The binder covers a largely hydrophobic surface of a Trm112 family protein from a Nitrososphaerota archaeon, running from a helix near the N-terminus, across an exposed β-strand, to a helical patch. The binder is a 76-residue minibinder. All structures and changes in binding described here are computed, and none is confirmed by measurement.

Target sequence: MQEFCLDYLRCINCKATLELQIFERTDEVDEGLFHCLQCKRRYPIISSIPFLIKDLPSYFSIRTELGGHLMLESKNEQLRSFIKESLQKIERCKKILQS

Starting binder: GPVFEIKIGKYTVYLTEKGAVIVESEDGDILMFSKNTEEESVIKYIEPLFGEDFDEKDLEILIDFVLSLLEFLKNQ

Backbone model:
């Protein structure tokens, strides 16, 4: 993600300004995490792409089912933990609904 | 404002003045691509937006349009 993209991006839930935490950088932000200072939602940057998605657990689960684990494309441990936590949330939810 | 915007099914595609391509869902979810984004990444990251209500035709049209915009940006 080029840093000028911050000018276009706001929290998709509350429209507040996002704070950027950078994990990996080359000539652009390769991995990072947006933090909404108002609603505390977090949005990842993976492979230089910001993912402003309200239901990240469902999104990551669908990507995994389609044959591409986003954890494997992530280098930074904090980003990998964020993705793993999201996947664990959806897995627990699926077990409850199936029972 | 955007240079242009177009609606493809339930998604809106924006092109910004600084060369970002934004895909926005009806629910306000956003992916943002640039001329440096690889074709494989565009396909891989748009596919999960369609979820279980997979409309293969709308998915293909959306992906093809986004890739065409990125190719246009590369040639500017």
């Amino acid at each position: 993600m080029q840093e000028f993209c911050l000018d276009y991006l706001r929290c998709i839930n509350c429209k507040a300004t996002l704070e950027l935490q950078i994990f990996e950088r080359t000539d652009e932000v390769d991995e990072g995490l947006f933090h909404c200072l108002q609603c505390k939602r977090r949005y990842p940057i993976i492979s230089s792409i910001p993912f402003l998605i309200k239901d990240l657990p469902s999104y990551f689960s669908i990507r995994t089912e389609l044959g591409g684990h986003l954890m494997l494309e992530s280098k930074n441990e904090q980003l990998r933990s964020f993705i793993k936590e999201s996947l664990q949330k959806i897995e627990r939810c699926k077990k409850i609904l199936q029972s | 404002g955007p240079v242009f915007e177009i609606k493809i099914g339930k998604y809106t595609v924006y092109l910004t003045e600084k060369g970002a391509v934004i895909v926005e869902s009806e629910d306000g979810d956003i992916l943002m691509f640039s001329k440096n984004t690889e074709e494989e990444s565009v396909i891989k990251y748009i596919e999960p937006l369609f979820g279980e209500d997979f409309d293969e035709k709308d998915l293909e049209i959306l992906i093809d349009f986004v890739l065409s915009l990125l190719e246009f940006l590369k040639n500017q």

At the start, the binder's fourth strand pairs with the target strand through backbone hydrogen bonds between binder Ile30 and target Leu52, and its first helix lies over target Tyr59 and nearby residues. Each step mutates the incumbent, the best design so far. Mutated positions always belong to the binder.

Ser41His likely makes a better binder than the starting design. Ser41, in the first helix, only grazes target Ile49, whereas histidine reaches target Ser47 and hydrogen bonds to target Glu73. The longer reach may outweigh the loss of binder Tyr45's bond to that glutamate and binder Ile30's contact with target Ile12. His41 is carried forward.

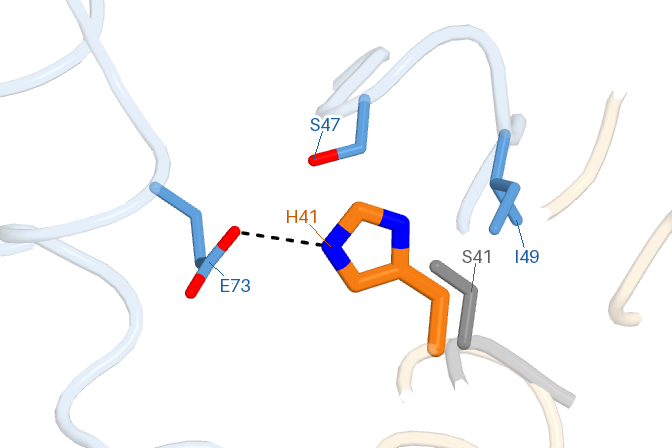
Ser41His beside target Ser47, Ile49 and Glu73, with the old side chain gray, the new one orange and target residues blue. Throughout, dashed lines are the polar contacts of just the one model drawn; some don't hold up in repeat predictions, and the text doesn't count them.

Given Asp29Glu/Ile43Val/Pro48Ser, binding is expected to be greatly diminished. Glu29, on the pairing strand, keeps the hydrogen bond to the target Lys54 backbone, and position 43 makes no lasting contact. In the helix, Pro48 rests on target Tyr59, Ile62 and Arg63, but serine retains only Tyr59, and binder Lys44 loses target Arg63 and Glu73. The lost proline packing is a plausible cause, though it is not isolated.

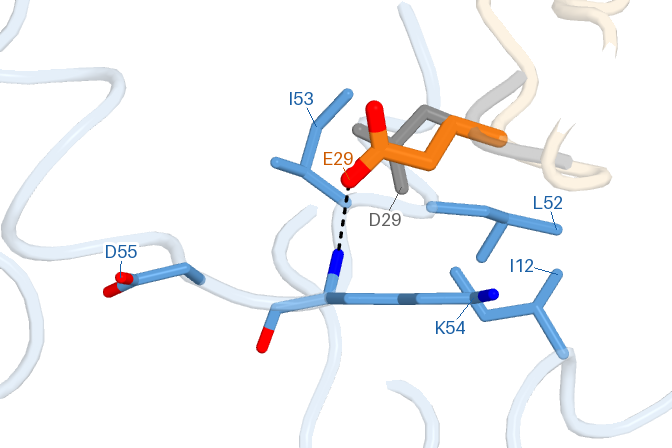
Asp29Glu with target Leu52, Ile53 and Lys54.

Incorporating Asp29Leu/Tyr45Leu is predicted to reduce affinity sharply. The variant cannot be placed reliably on the target. Leucine lacks both the carboxylate that Asp29 offers the target Lys54 backbone and the broad ring that Tyr45 sets against target Ile49, Phe51 and Leu70, so either mutation could be responsible.

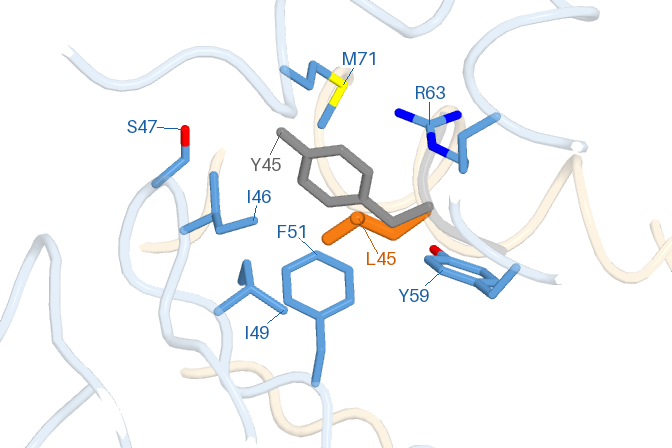
Tyr45Leu with target Ile49, Phe51 and Tyr59.

With the incumbent as the baseline, Asn36Lys/Gly51Asp raises predicted affinity. Loop residue Asn36 hardly reaches target Glu28, while lysine forms salt bridges with target Asp27 and Glu28. Asp51 gives up glycine's faint contact with target Ile62, and binder Lys44 trades target Arg63 and Glu73 for His69, which binder Tyr45 now also hydrogen bonds. Charge pairing is the likeliest explanation, but the mutations are only tested together. Both are kept.

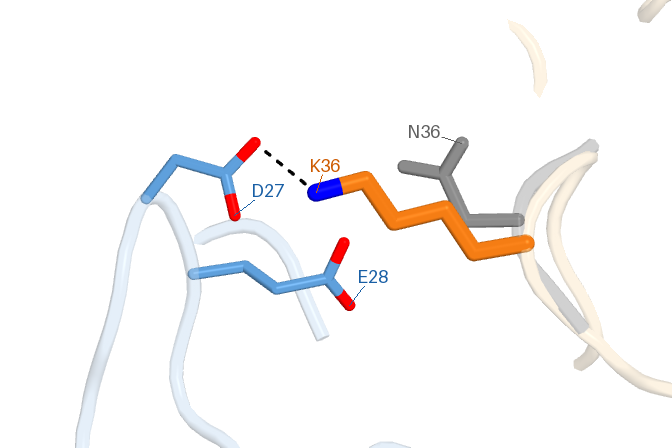
Asn36Lys with target Asp27 and Glu28.

The Asp27Asn/Leu31Phe/Leu49Glu variant is predicted to associate far less readily than the incumbent. No dependable complex emerges. In the incumbent, the Asp27 backbone bonds to target Lys54, Leu31 meets target Phe51, and Leu49 meets target Tyr59. Crowding at 31 or a charge against the aromatic ring at 49 could each be costly.

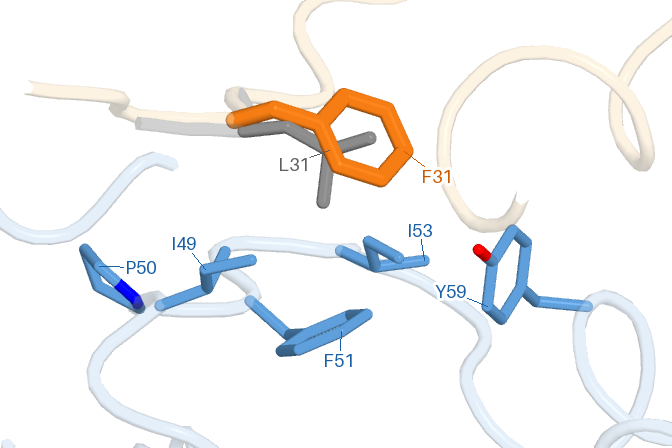
Leu31Phe with target Ile49, Phe51 and Tyr59.

Ile43Val, this time alone, is expected to bind worse. Neither side chain at this helix position holds a steady contact with the target, so the interface does not explain the result.

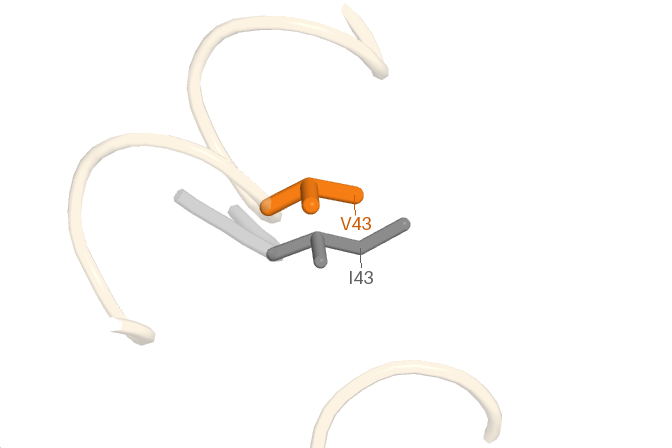
Ile43Val, with no target residue near enough to draw.

Thr37Arg/Pro48Glu likely makes a much poorer binder. Its position on the target is uncertain. Loop residue Thr37 had touched target Ile49, and Pro48 had fitted against target Tyr59, Ile62 and Leu66. Both mutations bring long, charged side chains to nonpolar surfaces, which probably suits neither site.

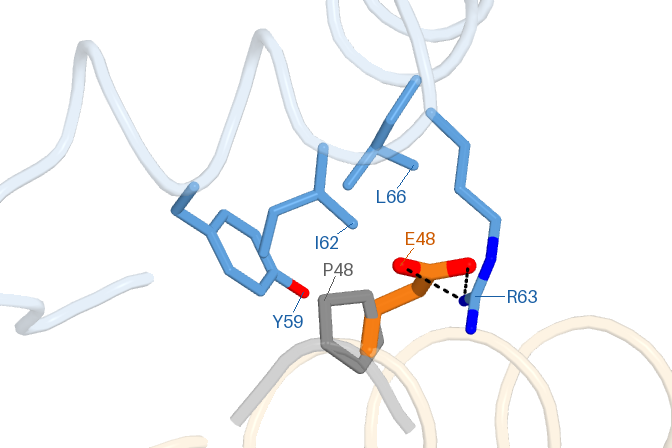
Pro48Glu with target Tyr59, Ile62, Arg63 and Leu66.

Given Leu31Tyr, expected binding falls steeply. With this single mutation in the pairing strand, the complex is no longer modelled convincingly. The space where leucine meets target Phe51 seems to exclude a rigid aromatic ring, consistent with the earlier variant containing Phe31.

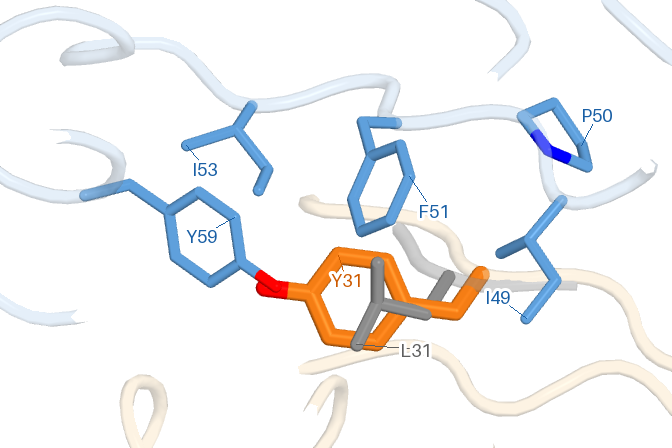
Leu31Tyr with target Ile49, Phe51 and Tyr59.

Incorporating Lys18Arg is predicted to leave affinity about the same. Both residues lean from a loop onto target Phe4 and offer a similar long, positively charged side chain. Lys18 stays.

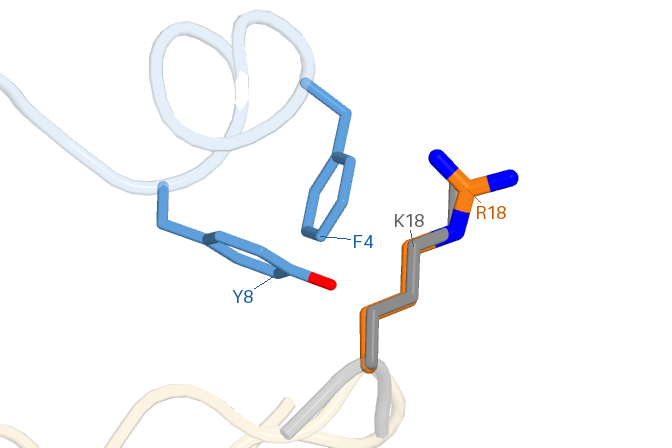
Lys18Arg with target Phe4 and Tyr8.

Relative to the incumbent, Phe33Leu/Tyr45Ile/Pro48Leu lowers predicted affinity greatly. The binder shifts, and Leu33 loses phenylalanine's contact with target Ile49. Tyr45 had spanned target Ile49, Phe51, Leu66, His69 and Leu70, but isoleucine reaches only Phe51 and Met71. Leu48 keeps target Tyr59 and exchanges Ile62 and Leu66 for Arg63. All the replacements are hydrophobic, which suggests that shape matters too.

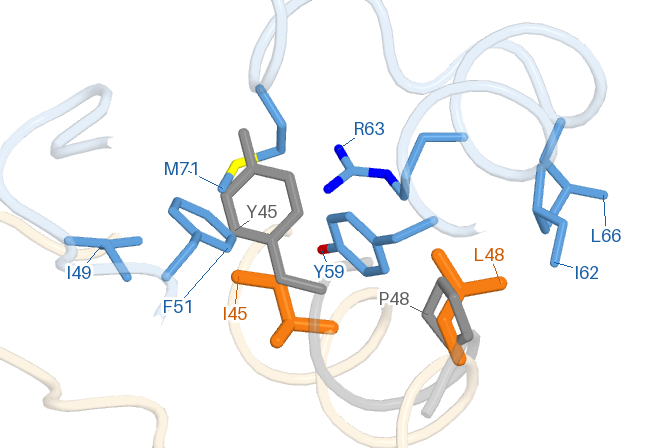
Tyr45Ile and Pro48Leu with target Phe51, Tyr59, Arg63 and Met71.

The Gly28Asn/Tyr45Met variant is expected to associate much less readily. Strand position 28 only skims target Ile12 and Leu52 with either residue. Methionine keeps the backbone hydrogen bond to target Tyr59, but settles on target Phe51 and Met71, giving up tyrosine's wider packing and its bond to target His69. Every variant lacking Tyr45 fares badly, although each carries other mutations.

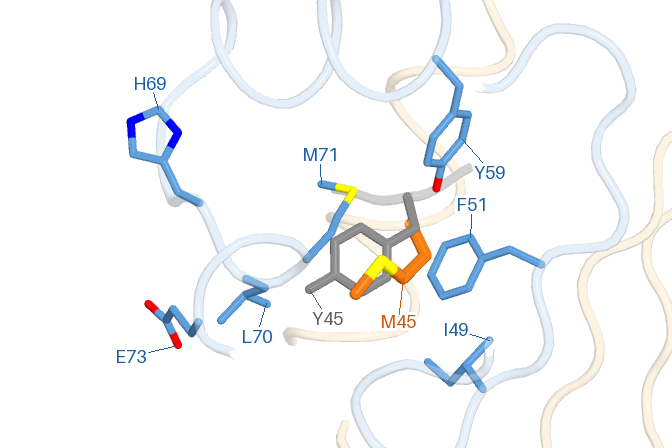
Tyr45Met with target Phe51, Tyr59, His69 and Leu70.

Ser34Glu/His41Tyr is predicted to bind far worse. No trustworthy arrangement is found for the complex. Ser34 lies in a loop near target Glu28, where another carboxylate could be repelled. His41 by now only brushes target Ser47, Ile49, His69 and Glu73, but a larger ring might crowd them.

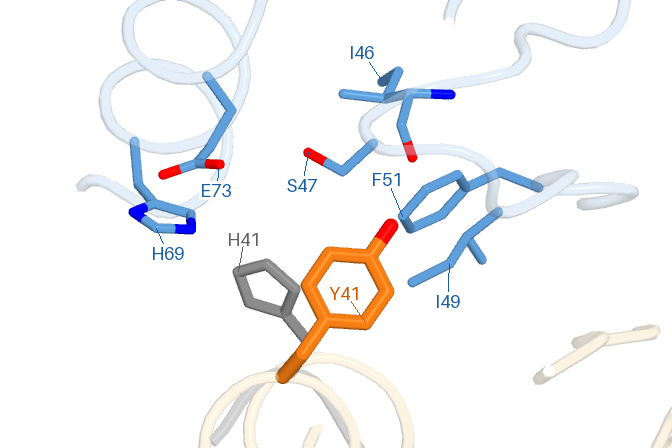
His41Tyr laid onto the earlier design's pose, with target Ser47, Ile49, His69 and Glu73.

Lys44Trp likely makes a far poorer binder than the incumbent. Lysine lies along target Leu66 and His69, whereas the variant docks differently and its tryptophan holds no contact. This helix position appears to suit a slender, flexible side chain better than a bulky ring.

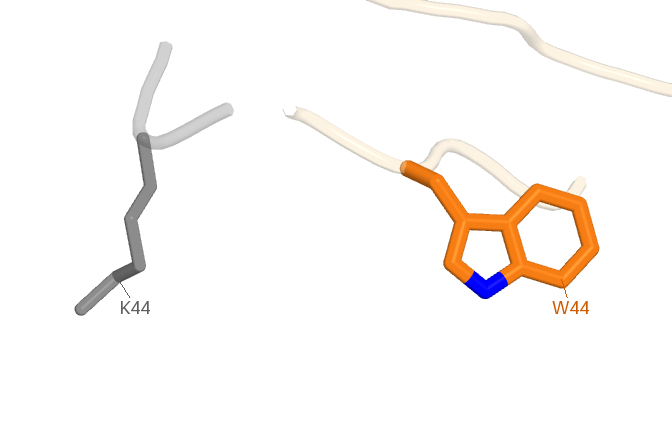
Lys44Trp with the old binder laid onto the new pose and no target residue near enough to draw.

Given Met32Arg/Glu47Arg, binding is expected to be severely diminished. The binder finds no reliable seat. Met32 had extended from the strand into a nonpolar patch of target Cys5, Leu9 and Pro50, and helix residue Glu47 had formed a salt bridge with target Arg63. Burying a charge and putting like charges together are both plausible penalties.

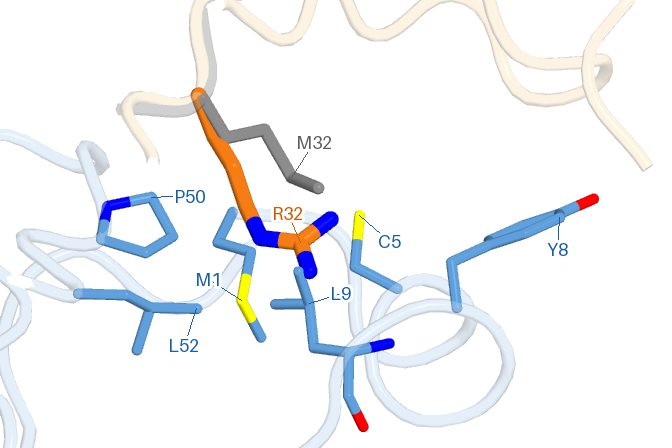
Met32Arg laid onto the earlier design's pose, with target Cys5, Leu9 and Pro50.

Incorporating Leu31Met should leave predicted affinity essentially unaltered. Methionine keeps target Phe51 and adds target Ile49 and Tyr59, with no evident gain. A flexible aliphatic chain apparently fits where the aromatic rings do not. Leu31 stays.

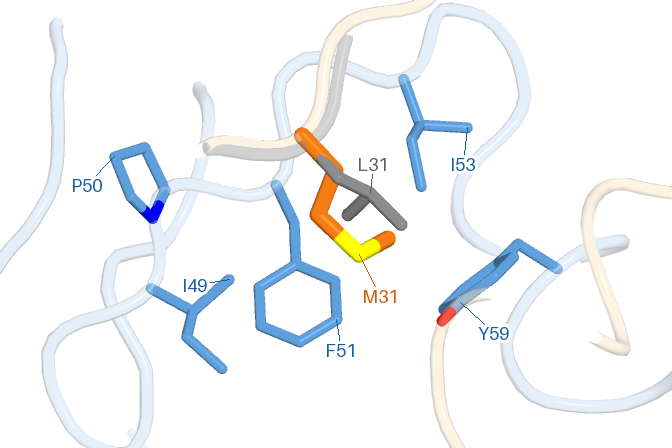
Leu31Met with target Ile49, Phe51 and Tyr59.

Against the incumbent, Thr16Ile raises predicted affinity. Threonine, on the second strand, touches target Tyr8, and isoleucine covers both Tyr8 and Phe4. The binder Gly1 backbone also gains a hydrogen bond to that tyrosine, while binder Lys36 loses its salt bridge to target Glu28. Replacing a hydroxyl with hydrocarbon probably suits these aromatic rings. Ile16 is carried forward.

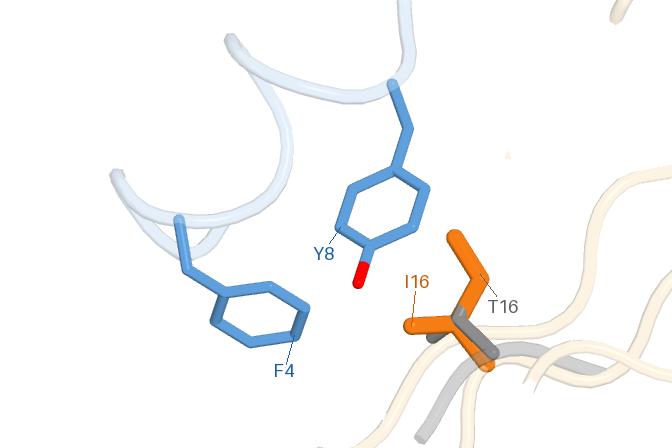
Thr16Ile with target Phe4 and Tyr8.

The Asp29Tyr variant is predicted to associate far less readily. Tyrosine still touches target Ile53 but loses the hydrogen bond to the target Lys54 backbone. Binder Asp27's bond to Lys54 and binder Glu47's salt bridge to target Arg63 also go. A small hydrogen-bond acceptor seems to secure this end of the strand.

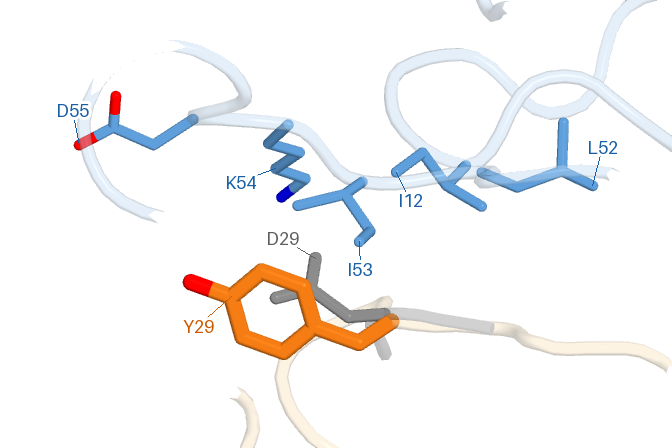
Asp29Tyr with target Leu52, Ile53 and Lys54.

Tyr11Phe/Glu39Pro/Ile43Val is expected to bind better. Position 11 in the second strand and positions 39 and 43 in the helix have no persistent target contact before or after, so contacts do not explain the gain. An effect on the binder's own fold is possible, but no single mutation can be credited, and Ile43Val was unfavorable alone. All three are kept.

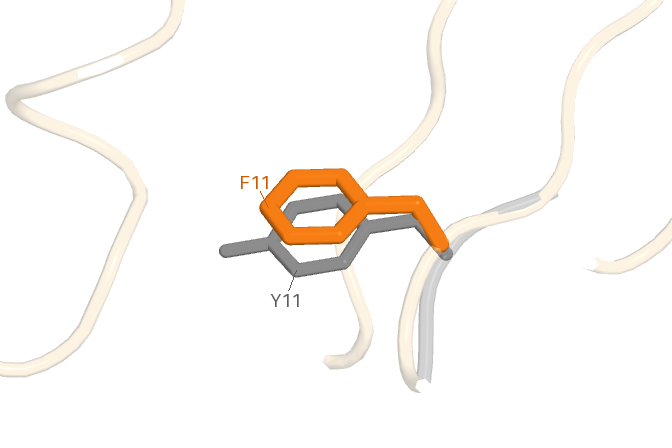
Tyr11Phe, with no target residue near enough to draw.

Ser34Asn is likely on par with the incumbent. Asparagine turns a glancing contact with target Glu28 into a hydrogen bond, but binder Lys36 loses its contact with Glu28 and its salt bridge to target Asp30. The changes may cancel, and Ser34 stays.

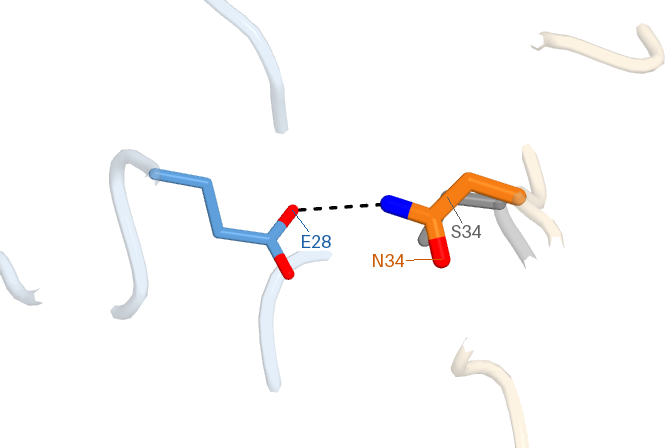
Ser34Asn with target Glu28.

The best design overall carries Tyr11Phe/Thr16Ile/Asn36Lys/Glu39Pro/Ser41His/Ile43Val/Gly51Asp. It has a confidently modelled interface and is predicted to bind far better than the starting design.

Final binder: GPVFEIKIGKFTVYLIEKGAVIVESEDGDILMFSKKTEPEHVVKYIEPLFDEDFDEKDLEILIDFVLSLLEFLKNQ

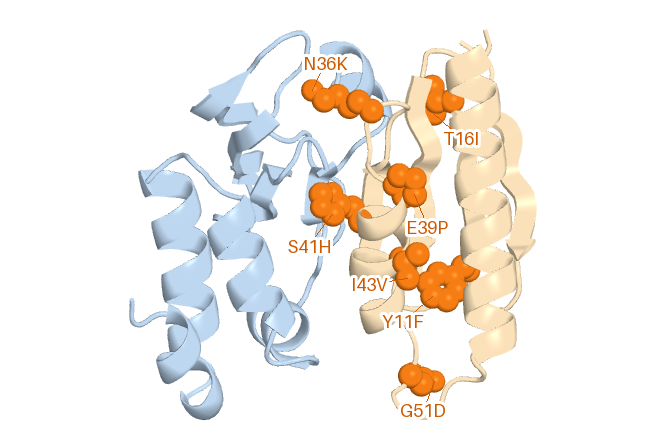
The final complex, with the target pale blue, the binder pale orange and side chains that differ from the start as orange spheres.

The predictions favor a binder that pairs its strand with target Leu52 through Ile30 and lines it with nonpolar side chains: leucine or methionine at 31 against target Phe51, Met32 against target Cys5, Leu9 and Pro50, and Phe33 against target Ile49. Asp29 suits the target Lys54 backbone. In the helix, they favor a slender Lys44, the ring and hydroxyl of Tyr45, and a compact Pro48 with Leu49 over target Tyr59, although the evidence for the last three comes from combined mutations. At the edges, they favor hydrophobic Ile16 on target Phe4 and Tyr8, histidine over serine at 41, and, more tentatively, Lys36 by the target's acidic residues and Glu47 opposite target Arg63. They disfavor aromatic bulk at 29, 31 and 44, and probably also new charges on the nonpolar patches.